The starting design was a 90-residue minibinder that lay with its first strand paired against a strand of its target, a gamma-butyrobetaine hydroxylase-like N-terminal domain-containing protein from the FCB group.

Target sequence: MNREPSLSDIEVSRDRGTMGLSWDDGLSQEVRLDDLRRLCPCAVCEGNRAAQTTDELHMITADELGASAGVRDVIPVGRYAIQIRWEDGHDTGIFTYTYLRSLGTAVS

Starting binder sequence: QNFLRILDIQILLIRDKDKGDPYLYINIEFELENGEIVELEFFFKKKIAKRISSKGKEEIAKLFYEKIGEEFYRVKSSKELKELVLKILQ

Folding the sequences together gives this model.
Amino acid sequence: MNREPSLSDIEVSRDRGTMGLSWDDGLSQEVRLDDLRRLCPCAVCEGNRAAQTTDELHMITADELGASAGVRDVIPVGRYAIQIRWEDGHDTGIFTYTYLRSLGTAVS
Amino acid sequence: QNFLRILDIQILLIRDKDKGDPYLYINIEFELENGEIVELEFFFKKKIAKRISSKGKEEIAKLFYEKIGEEFYRVKSSKELKELVLKILQ
């Protein structure tokens, strides 16, 4: 079976600014909350990043630069993703396990 | 409709060190005799999540595969299946 690994554990730490991820194949990862917010995969956030790379690289919004990311809630979406609801009200980002795993940094 | 087998089980513990209480997500994927695939999702919070998770994820998965396999052919509805799963988790 070539099943993608599933999440077995998530730990949010606001004082460290991180999300810890444990996968059922044994990998443990950590990702910064600021990176998760900046790299949110929703269409609006992707569009904002694309605009920054083409024309207005220095005119990104203060919201994207100035605030530390806060997580209000983490919600499983089926067997393949999580939804992160941010304290700034952003809640449209669905992070597939494949994408989420690509963002994390292995810890031992 | 008759349930044929468990295809997969996900047990996900979600913890928030600074806010909110821990919670436990369990997703069980079943195959029916007619080829349909169904999923049951369970979401537990607070003391219930802690009690269930204290058994250990490997033990919970083993218990599901053993108990549901033994009693699965008697289940006639999704309601009965949910009740069986909840009984196993006590």
């Amino acid at each position: 079976m070539n099943r993608e690994p599933s999440l077995s554990d998530i730990e949010v730490s606001r004082d460290r600014g991180t999300m810890g991820l444990s996968w059922d194949d044994g990998l443990s990862q950590e990702v910064r909350l600021d990176d998760l917010r900046r790299l949110c995969p929703c269409a609006v956030c992707e569009g904002n990043r694309a605009a920054q790379t083409t024309d207005e690289l220095h005119m990104i919004t203060a919201d994207e630069l100035g605030a530390s990311a806060g997580v209000r809630d983490v919600i499983p979406v089926g067997r393949y993703a999580i939804q992160i609801r941010w304290e700034d009200g952003h809640d449209t980002g669905i992070f597939t396990y494949t994408y989420l795993r690509s963002l994390g940094t292995a810890v031992s | 409709q008759n349930f044929l087998r468990i295809l997969d089980i996900q047990i996900l513990l979600i913890r928030d060190k600074d806010k909110g209480d821990p919670y436990l997500y369990i997703n069980i994927e079943f195959e029916l005799e007619n080829g349909e695939i169904v999923e049951l999702e369970f979401f537990f919070k607070k003391k219930i999540a802690k009690r269930i998770s204290s058994k250990g994820k490997e033990e919970i998965a083993k218990l599901f595969y053993e108990k549901i396999g033994e009693e699965f052919y008697r289940v006639k509805s999704s309601k009965e299946l949910k009740e069986l799963v909840l009984k196993i988790l006590q």

All structures and binding outcomes described here were predicted by a model, not measured. Residues belong to the binder unless labelled as the target's.

Backbone hydrogen bonds joined L13, R15 and K17 to target S8, I10 and V12. Alongside them, L12 rested against target residues L7 through I10, and I14 against target I10, V74 and P76. Salt bridges linked D8 to target R3 and R79, R15 to target D9 and E11, and D16 to target R14. From the second strand, Y23, Y25 and N27 reached the target stretch between V74 and R79. Each candidate was compared with its parent, the best design up to that point.

## Candidate 1: positions 12 and 15

L12->V + R15->E underperformed the parent in silico by a wide margin. On the first strand, the shorter valine still touched target L7 and I10 but no longer target S8 and D9. E15 kept the backbone pairing, yet traded salt bridges to target D9 and E11 for a like charge near the latter. Both looser packing and repulsion may have contributed.

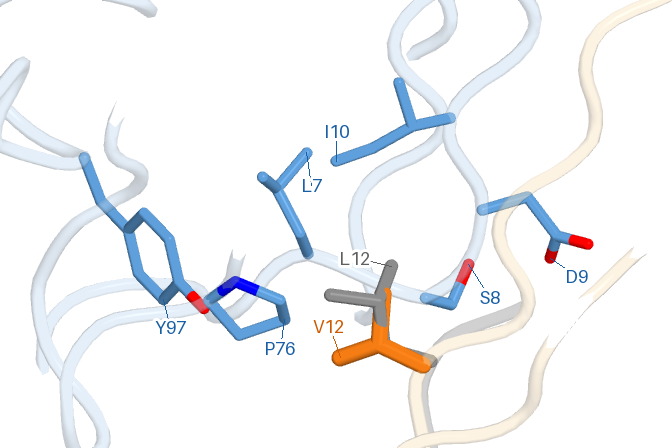
L12->V near target L7, S8, D9 and I10, with the old side chain gray, the new one orange and target residues blue. The close-ups each come from a single predicted structure, whose polar contacts are dashed; the discussion ignores those that don't recur across predictions.

## Candidate 2: positions 12, 39 and 41

With L12->S + E39->S + E41->D, the design greatly underperformed in silico and could not be placed reliably on the target. In the parent, L12 had covered target L7 and I10, E39 had leaned on target R79, and E41 had only grazed target G78. Small, polar serines probably could not supply that packing.

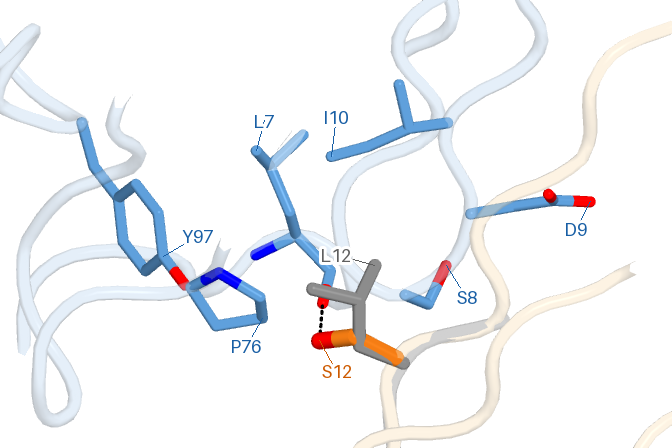
L12->S beside target L7, I10, P76 and Y97.

## Candidate 3: positions 13 and 25

L13->F + Y25->R fell far below the parent in silico, and its position on the target was uncertain. L13 had paired through its backbone, while Y25 had lain on target P76 and hydrogen-bonded to the backbone of target G78. Replacing that ring with a flexible, charged chain was a plausible cause, though not an isolated one.

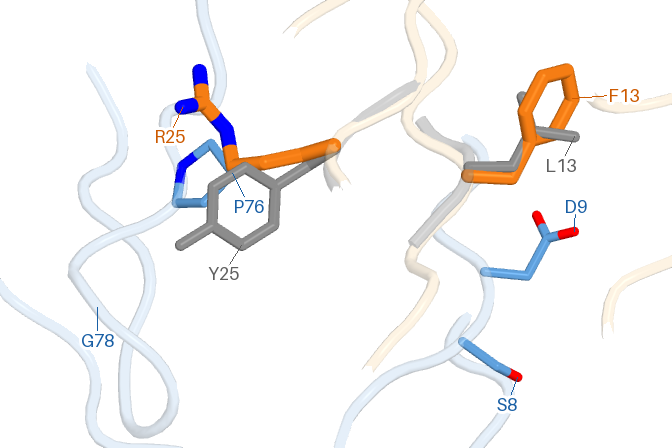
Y25->R + L13->F laid onto the parent's pose, with target S8, D9, P76 and G78.

## Candidate 4: positions 10 and 23

The pair Q10->E + Y23->F underperformed in silico. Glutamine had hydrogen-bonded to target Y97 and the backbone of target L7, whereas glutamate, lacking an amide donor, bonded to target S6 and formed a salt bridge with target R79. F23 touched target P76 but had no hydroxyl for the backbone of target V74. D8 also lost its hold on target R3.

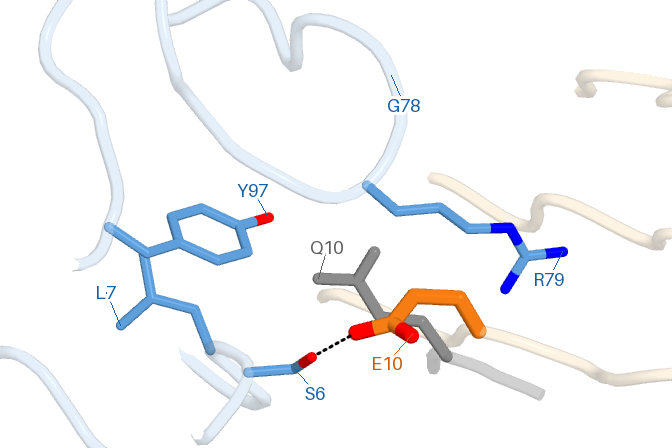
Q10->E among target S6, L7, R79 and Y97.

## Candidate 5: positions 27 and 41

N27->K + E41->S underperformed severely in silico. N27 had been held against target R79 by hydrogen bonds, but lysine hardly reached that arginine, perhaps because their positive charges repelled. S41, on the third strand, gave up only a marginal contact. Farther away, D8 separated from target R3.

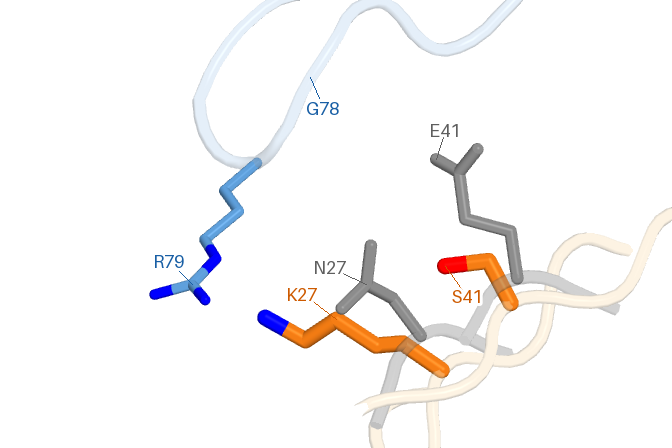
N27->K + E41->S near target G78 and R79.

## Candidate 6: positions 8, 14 and 17

Combining D8->E + I14->V + K17->E gave a candidate that underperformed in silico. E8 retained the salt bridge to target R3 but not to target R79. Valine, one carbon smaller than isoleucine, kept target I10 and lost target V74 and P76. In the loop, E17 gained bonds to target S13 and R16 while bringing negative charge near target E11.

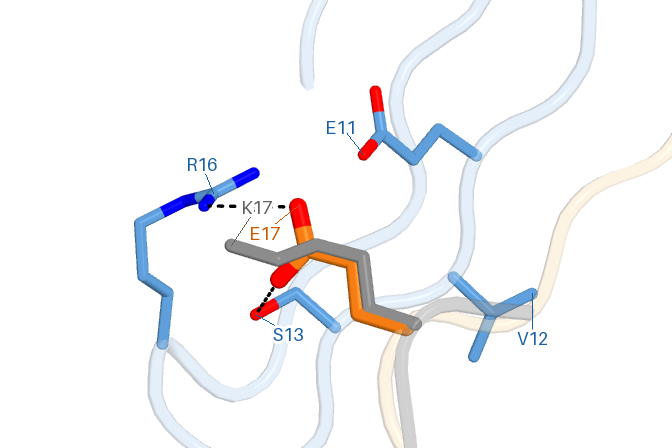
K17->E with target E11, V12, S13 and R16.

## Candidate 7: positions 11 and 12

For I11->W + L12->N, performance in silico dropped sharply, and no dependable arrangement of the complex emerged. I11 had only brushed target L7 and S8, whereas L12 had been well packed. A polar amide probably suited target L7 and I10 poorly, although the bulky tryptophan may also have interfered.

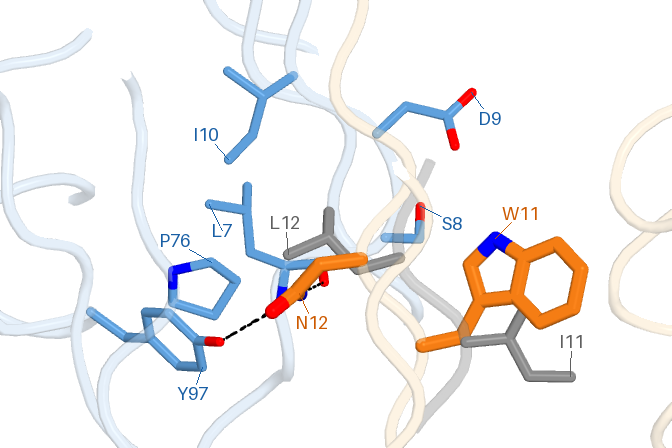
L12->N + I11->W beside target L7, S8, D9 and I10.

## Candidate 8: positions 12, 39 and 57

L12->Y + E39->Q + K57->E greatly underperformed the parent in silico. Tyrosine reached target P76 and hydrogen-bonded to target Y97, and Q39 stayed against target R79. On the second helix, however, reversing the charge of K57 removed its salt bridge to target D9 and its bond to the backbone of target S8. Those losses may have outweighed the new contacts, or the ring may have fitted poorly.

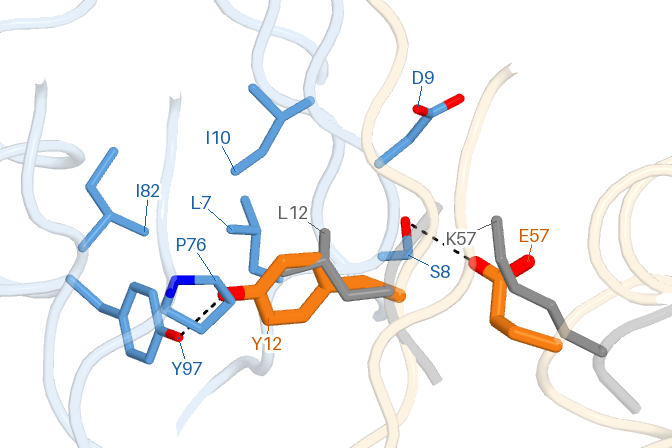
L12->Y + K57->E with target S8, D9, I10, P76 and Y97.

## Candidate 9: positions 18, 22 and 23

D18->E + P22->V + Y23->L outperformed the parent in silico. D18 had bonded only to target R14, while the longer glutamate hydrogen-bonded to target S13 and the backbones of target R14 and D15, despite the latter's like charge. L23 exchanged a hydrogen bond to target V74 for nonpolar packing on target P76, and V22 made no lasting contact. The extended loop contacts may have helped, but no mutation was tested alone. All three were carried forward in the new parent.

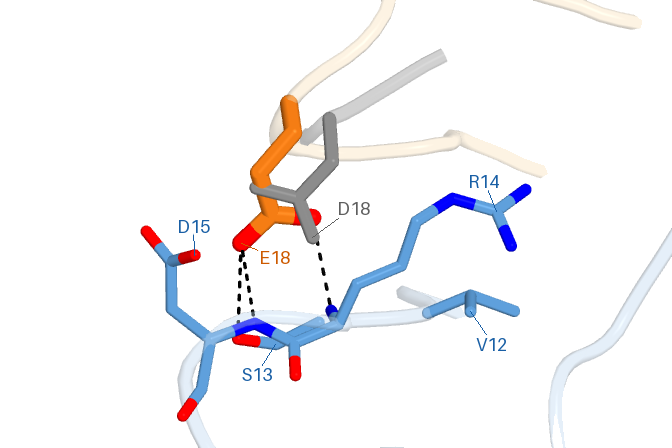
D18->E alongside target V12, S13, R14 and D15.

## Candidate 10: positions 13 and 18

L13->V + E18->H roughly matched the new parent in silico and was not adopted. Valine preserved the pairing with target S8 and I10, as expected of bonds made by the backbone. Histidine lost target S13 but lay against target R14 and D15 and hydrogen-bonded to the latter. Relief of charge repulsion may have offset the lost bonds.

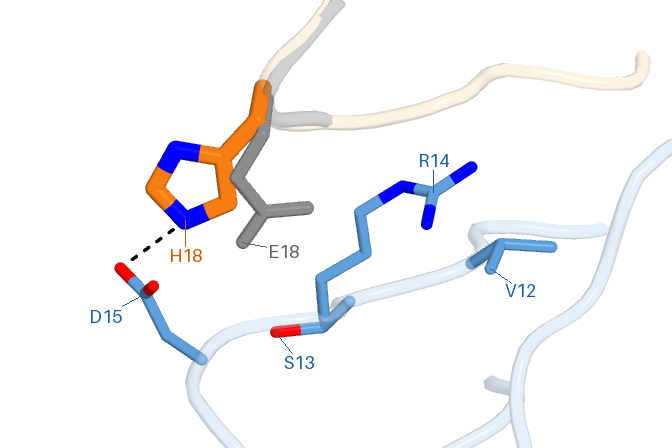
E18->H near target S13, R14 and D15.

## Candidate 11: positions 13, 17 and 27

The candidate carrying L13->F + K17->E + N27->D underperformed in silico. F13 kept the strand pairing. E17 again reached target S13 and R16 while sitting near acidic target E11, which lost its salt bridge to R15. D27 replaced hydrogen bonds to target R79 with a salt bridge. The added charge pairs apparently did not repay what was disturbed.

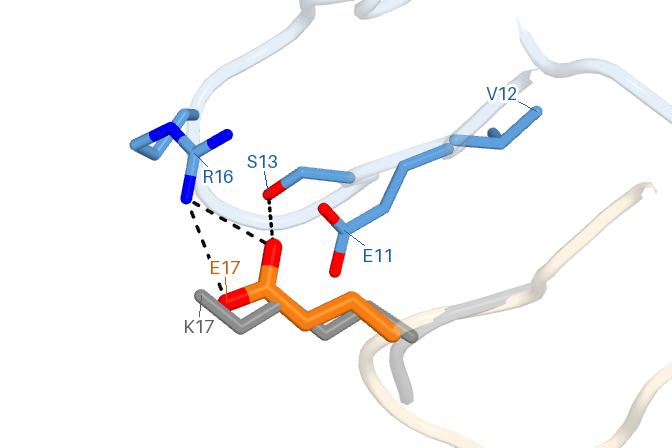
K17->E beside target E11, S13 and R16.

## Candidate 12: positions 25 and 29

Y25->A + E29->F underperformed heavily in silico. On the second strand, alanine still touched target P76 but could not hydrogen-bond to target G78, and F29 settled against target R79. Q10 also lost its contacts with target S6, L7 and Y97. Together with candidate 3, this suggested that Y25 helped to seat the binder.

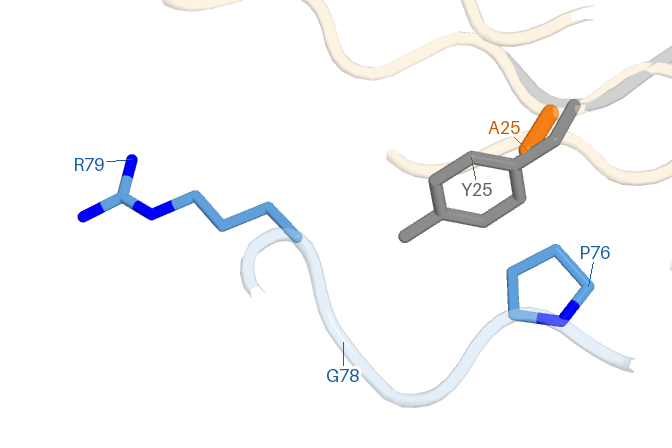
Y25->A with target P76, G78 and R79.

## Candidate 13: positions 14, 29 and 41

After I14->E + E29->D + E41->Y, the design underperformed in silico and sat differently on the target. Neither E14 nor D29 kept a stable contact. Instead, Y41 paired with the backbone of target I10 and packed against target I10, V12 and V74. The cost of burying a charge where I14 had been may have encouraged the shift.

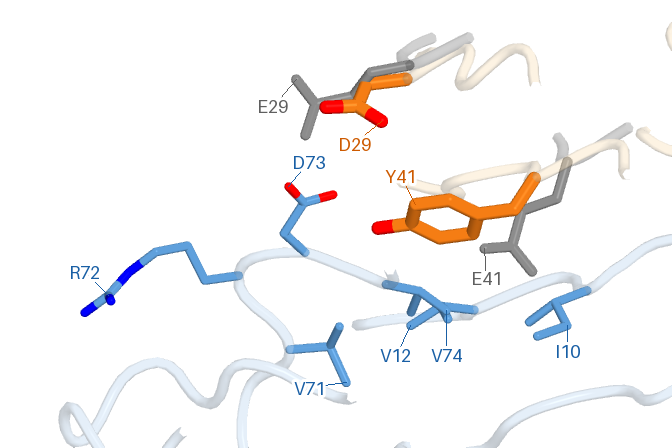
E41->Y + E29->D with the old binder laid onto the new pose, near target I10, V12 and V74.

## Candidate 14: positions 10 and 19

Q10->M + K19->A left performance in silico essentially unchanged, so the parent stayed. Methionine gave up glutamine's hydrogen bonds but lay against target R79 and Y97, suggesting that packing could substitute for them. In this parent, K19 merely sat near the like-charged target R14, so alanine had little to remove.

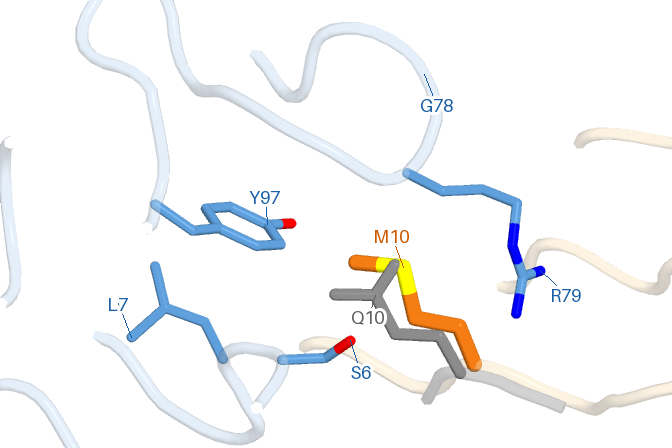
Q10->M among target S6, L7, R79 and Y97.

## Candidate 15: positions 10, 17 and 57

Together, Q10->D + K17->H + K57->Q underperformed in silico. Like glutamate before it, D10 left target L7 and Y97 for a salt bridge with target R79. H17 kept its backbone pairing and added a hydrogen bond to target E11, while neutral Q57 held target S8 but lost the salt bridge to target D9. N27 also lost its hydrogen bonds to target R79, possibly because D10 competed for that arginine.

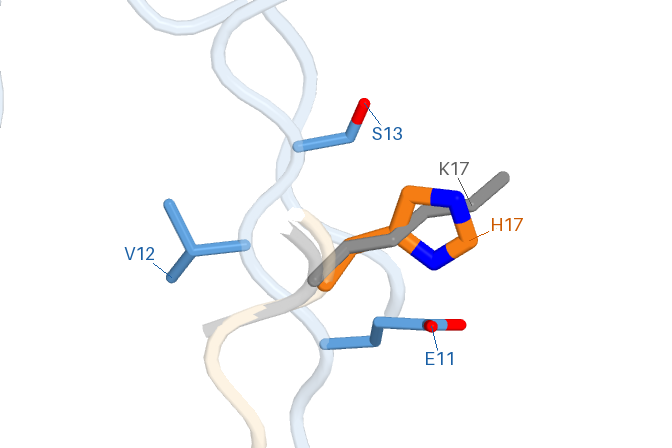
K17->H next to target E11, V12 and S13.

## Candidate 16: positions 19 and 68

K19->R + I68->F outperformed the parent in silico, and both mutations were carried forward. Arginine, with its broad guanidinium group, packed against target R14 despite their shared charge and formed a salt bridge with target E87. This restored contacts that lysine had made in the starting design. F68, on the second helix, had no persistent target contact, so any contribution from it was probably indirect.

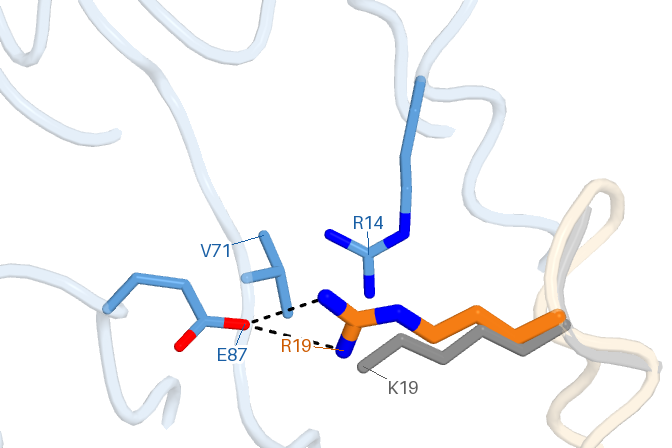
K19->R with target R14, V71 and E87.

## Candidate 17: positions 9 and 11

I9->K + I11->V underperformed the updated parent in silico. Both first-strand positions only skimmed the target before and after, so their own contacts did not explain the result. Elsewhere, Q10 rearranged, and target R79 lost a backbone hydrogen bond with N27 and its packing with E39.

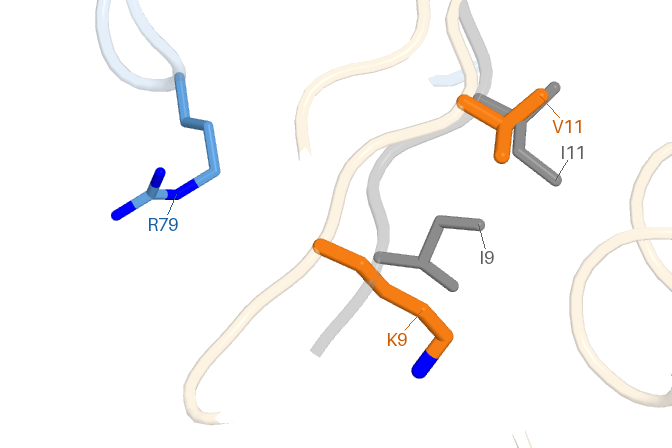
I11->V + I9->K shown with target R79.

## Candidate 18: positions 14 and 19

I14->Q + R19->A performed on a par with the parent in silico and was not kept. Glutamine stayed against target I10 and V74 and hydrogen-bonded to the latter's backbone, though positions 12, 14 and 23 all lost target P76. Alanine gave up target R14 and E87. Either the new bond compensated, or R19 mattered less than its contacts implied.

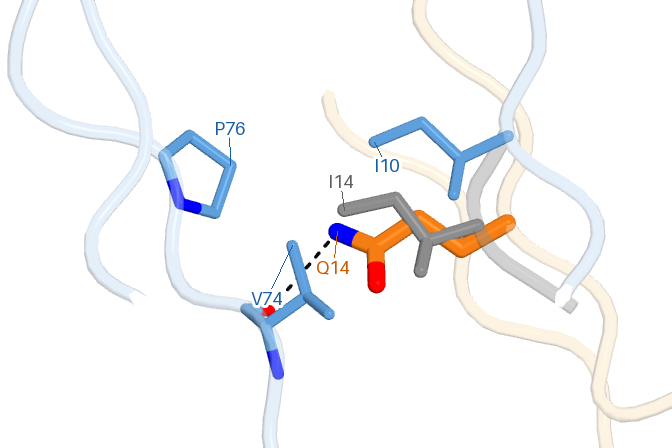
I14->Q beside target I10, V74 and P76.

## The resulting design

Candidate 16 was the best overall. It carried D18->E + K19->R + P22->V + Y23->L + I68->F and far outperformed the starting design in silico, with a confidently predicted interface.

Final binder sequence: QNFLRILDIQILLIRDKERGDVLLYINIEFELENGEIVELEFFFKKKIAKRISSKGKEEIAKLFYEKFGEEFYRVKSSKELKELVLKILQ

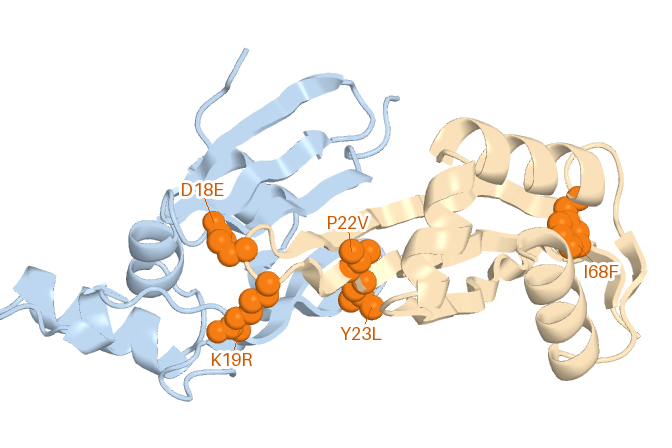
The whole final complex, with the target pale blue, the binder pale orange and side chains that differ from the start as orange spheres.

The predictions favored a binder whose backbone at positions 13, 15 and 17 paired with target S8, I10 and V12. Beside that pairing, they favored leucine at 12 against target L7 and I10, an uncharged side chain at 14 long enough to reach target V74, and tyrosine at 25 over target P76 and G78. Around this core, they preferred basic residues at 15, 17 and 57 near target D9 and E11, aspartate at 8 for target R3 and R79, neutral glutamine or methionine at 10, and asparagine at 27. Glutamate at 18, arginine at 19 and leucine at 23 accompanied the gains, although the two loop positions accepted alternatives.

Because mutations always came in groups, these single-position preferences remain inferences. On that basis, the predictions argued against replacing L12 or Y25, shortening or charging position 14, charging position 27, and placing acids at 10, 15, 17 or 57, even where a new salt bridge formed.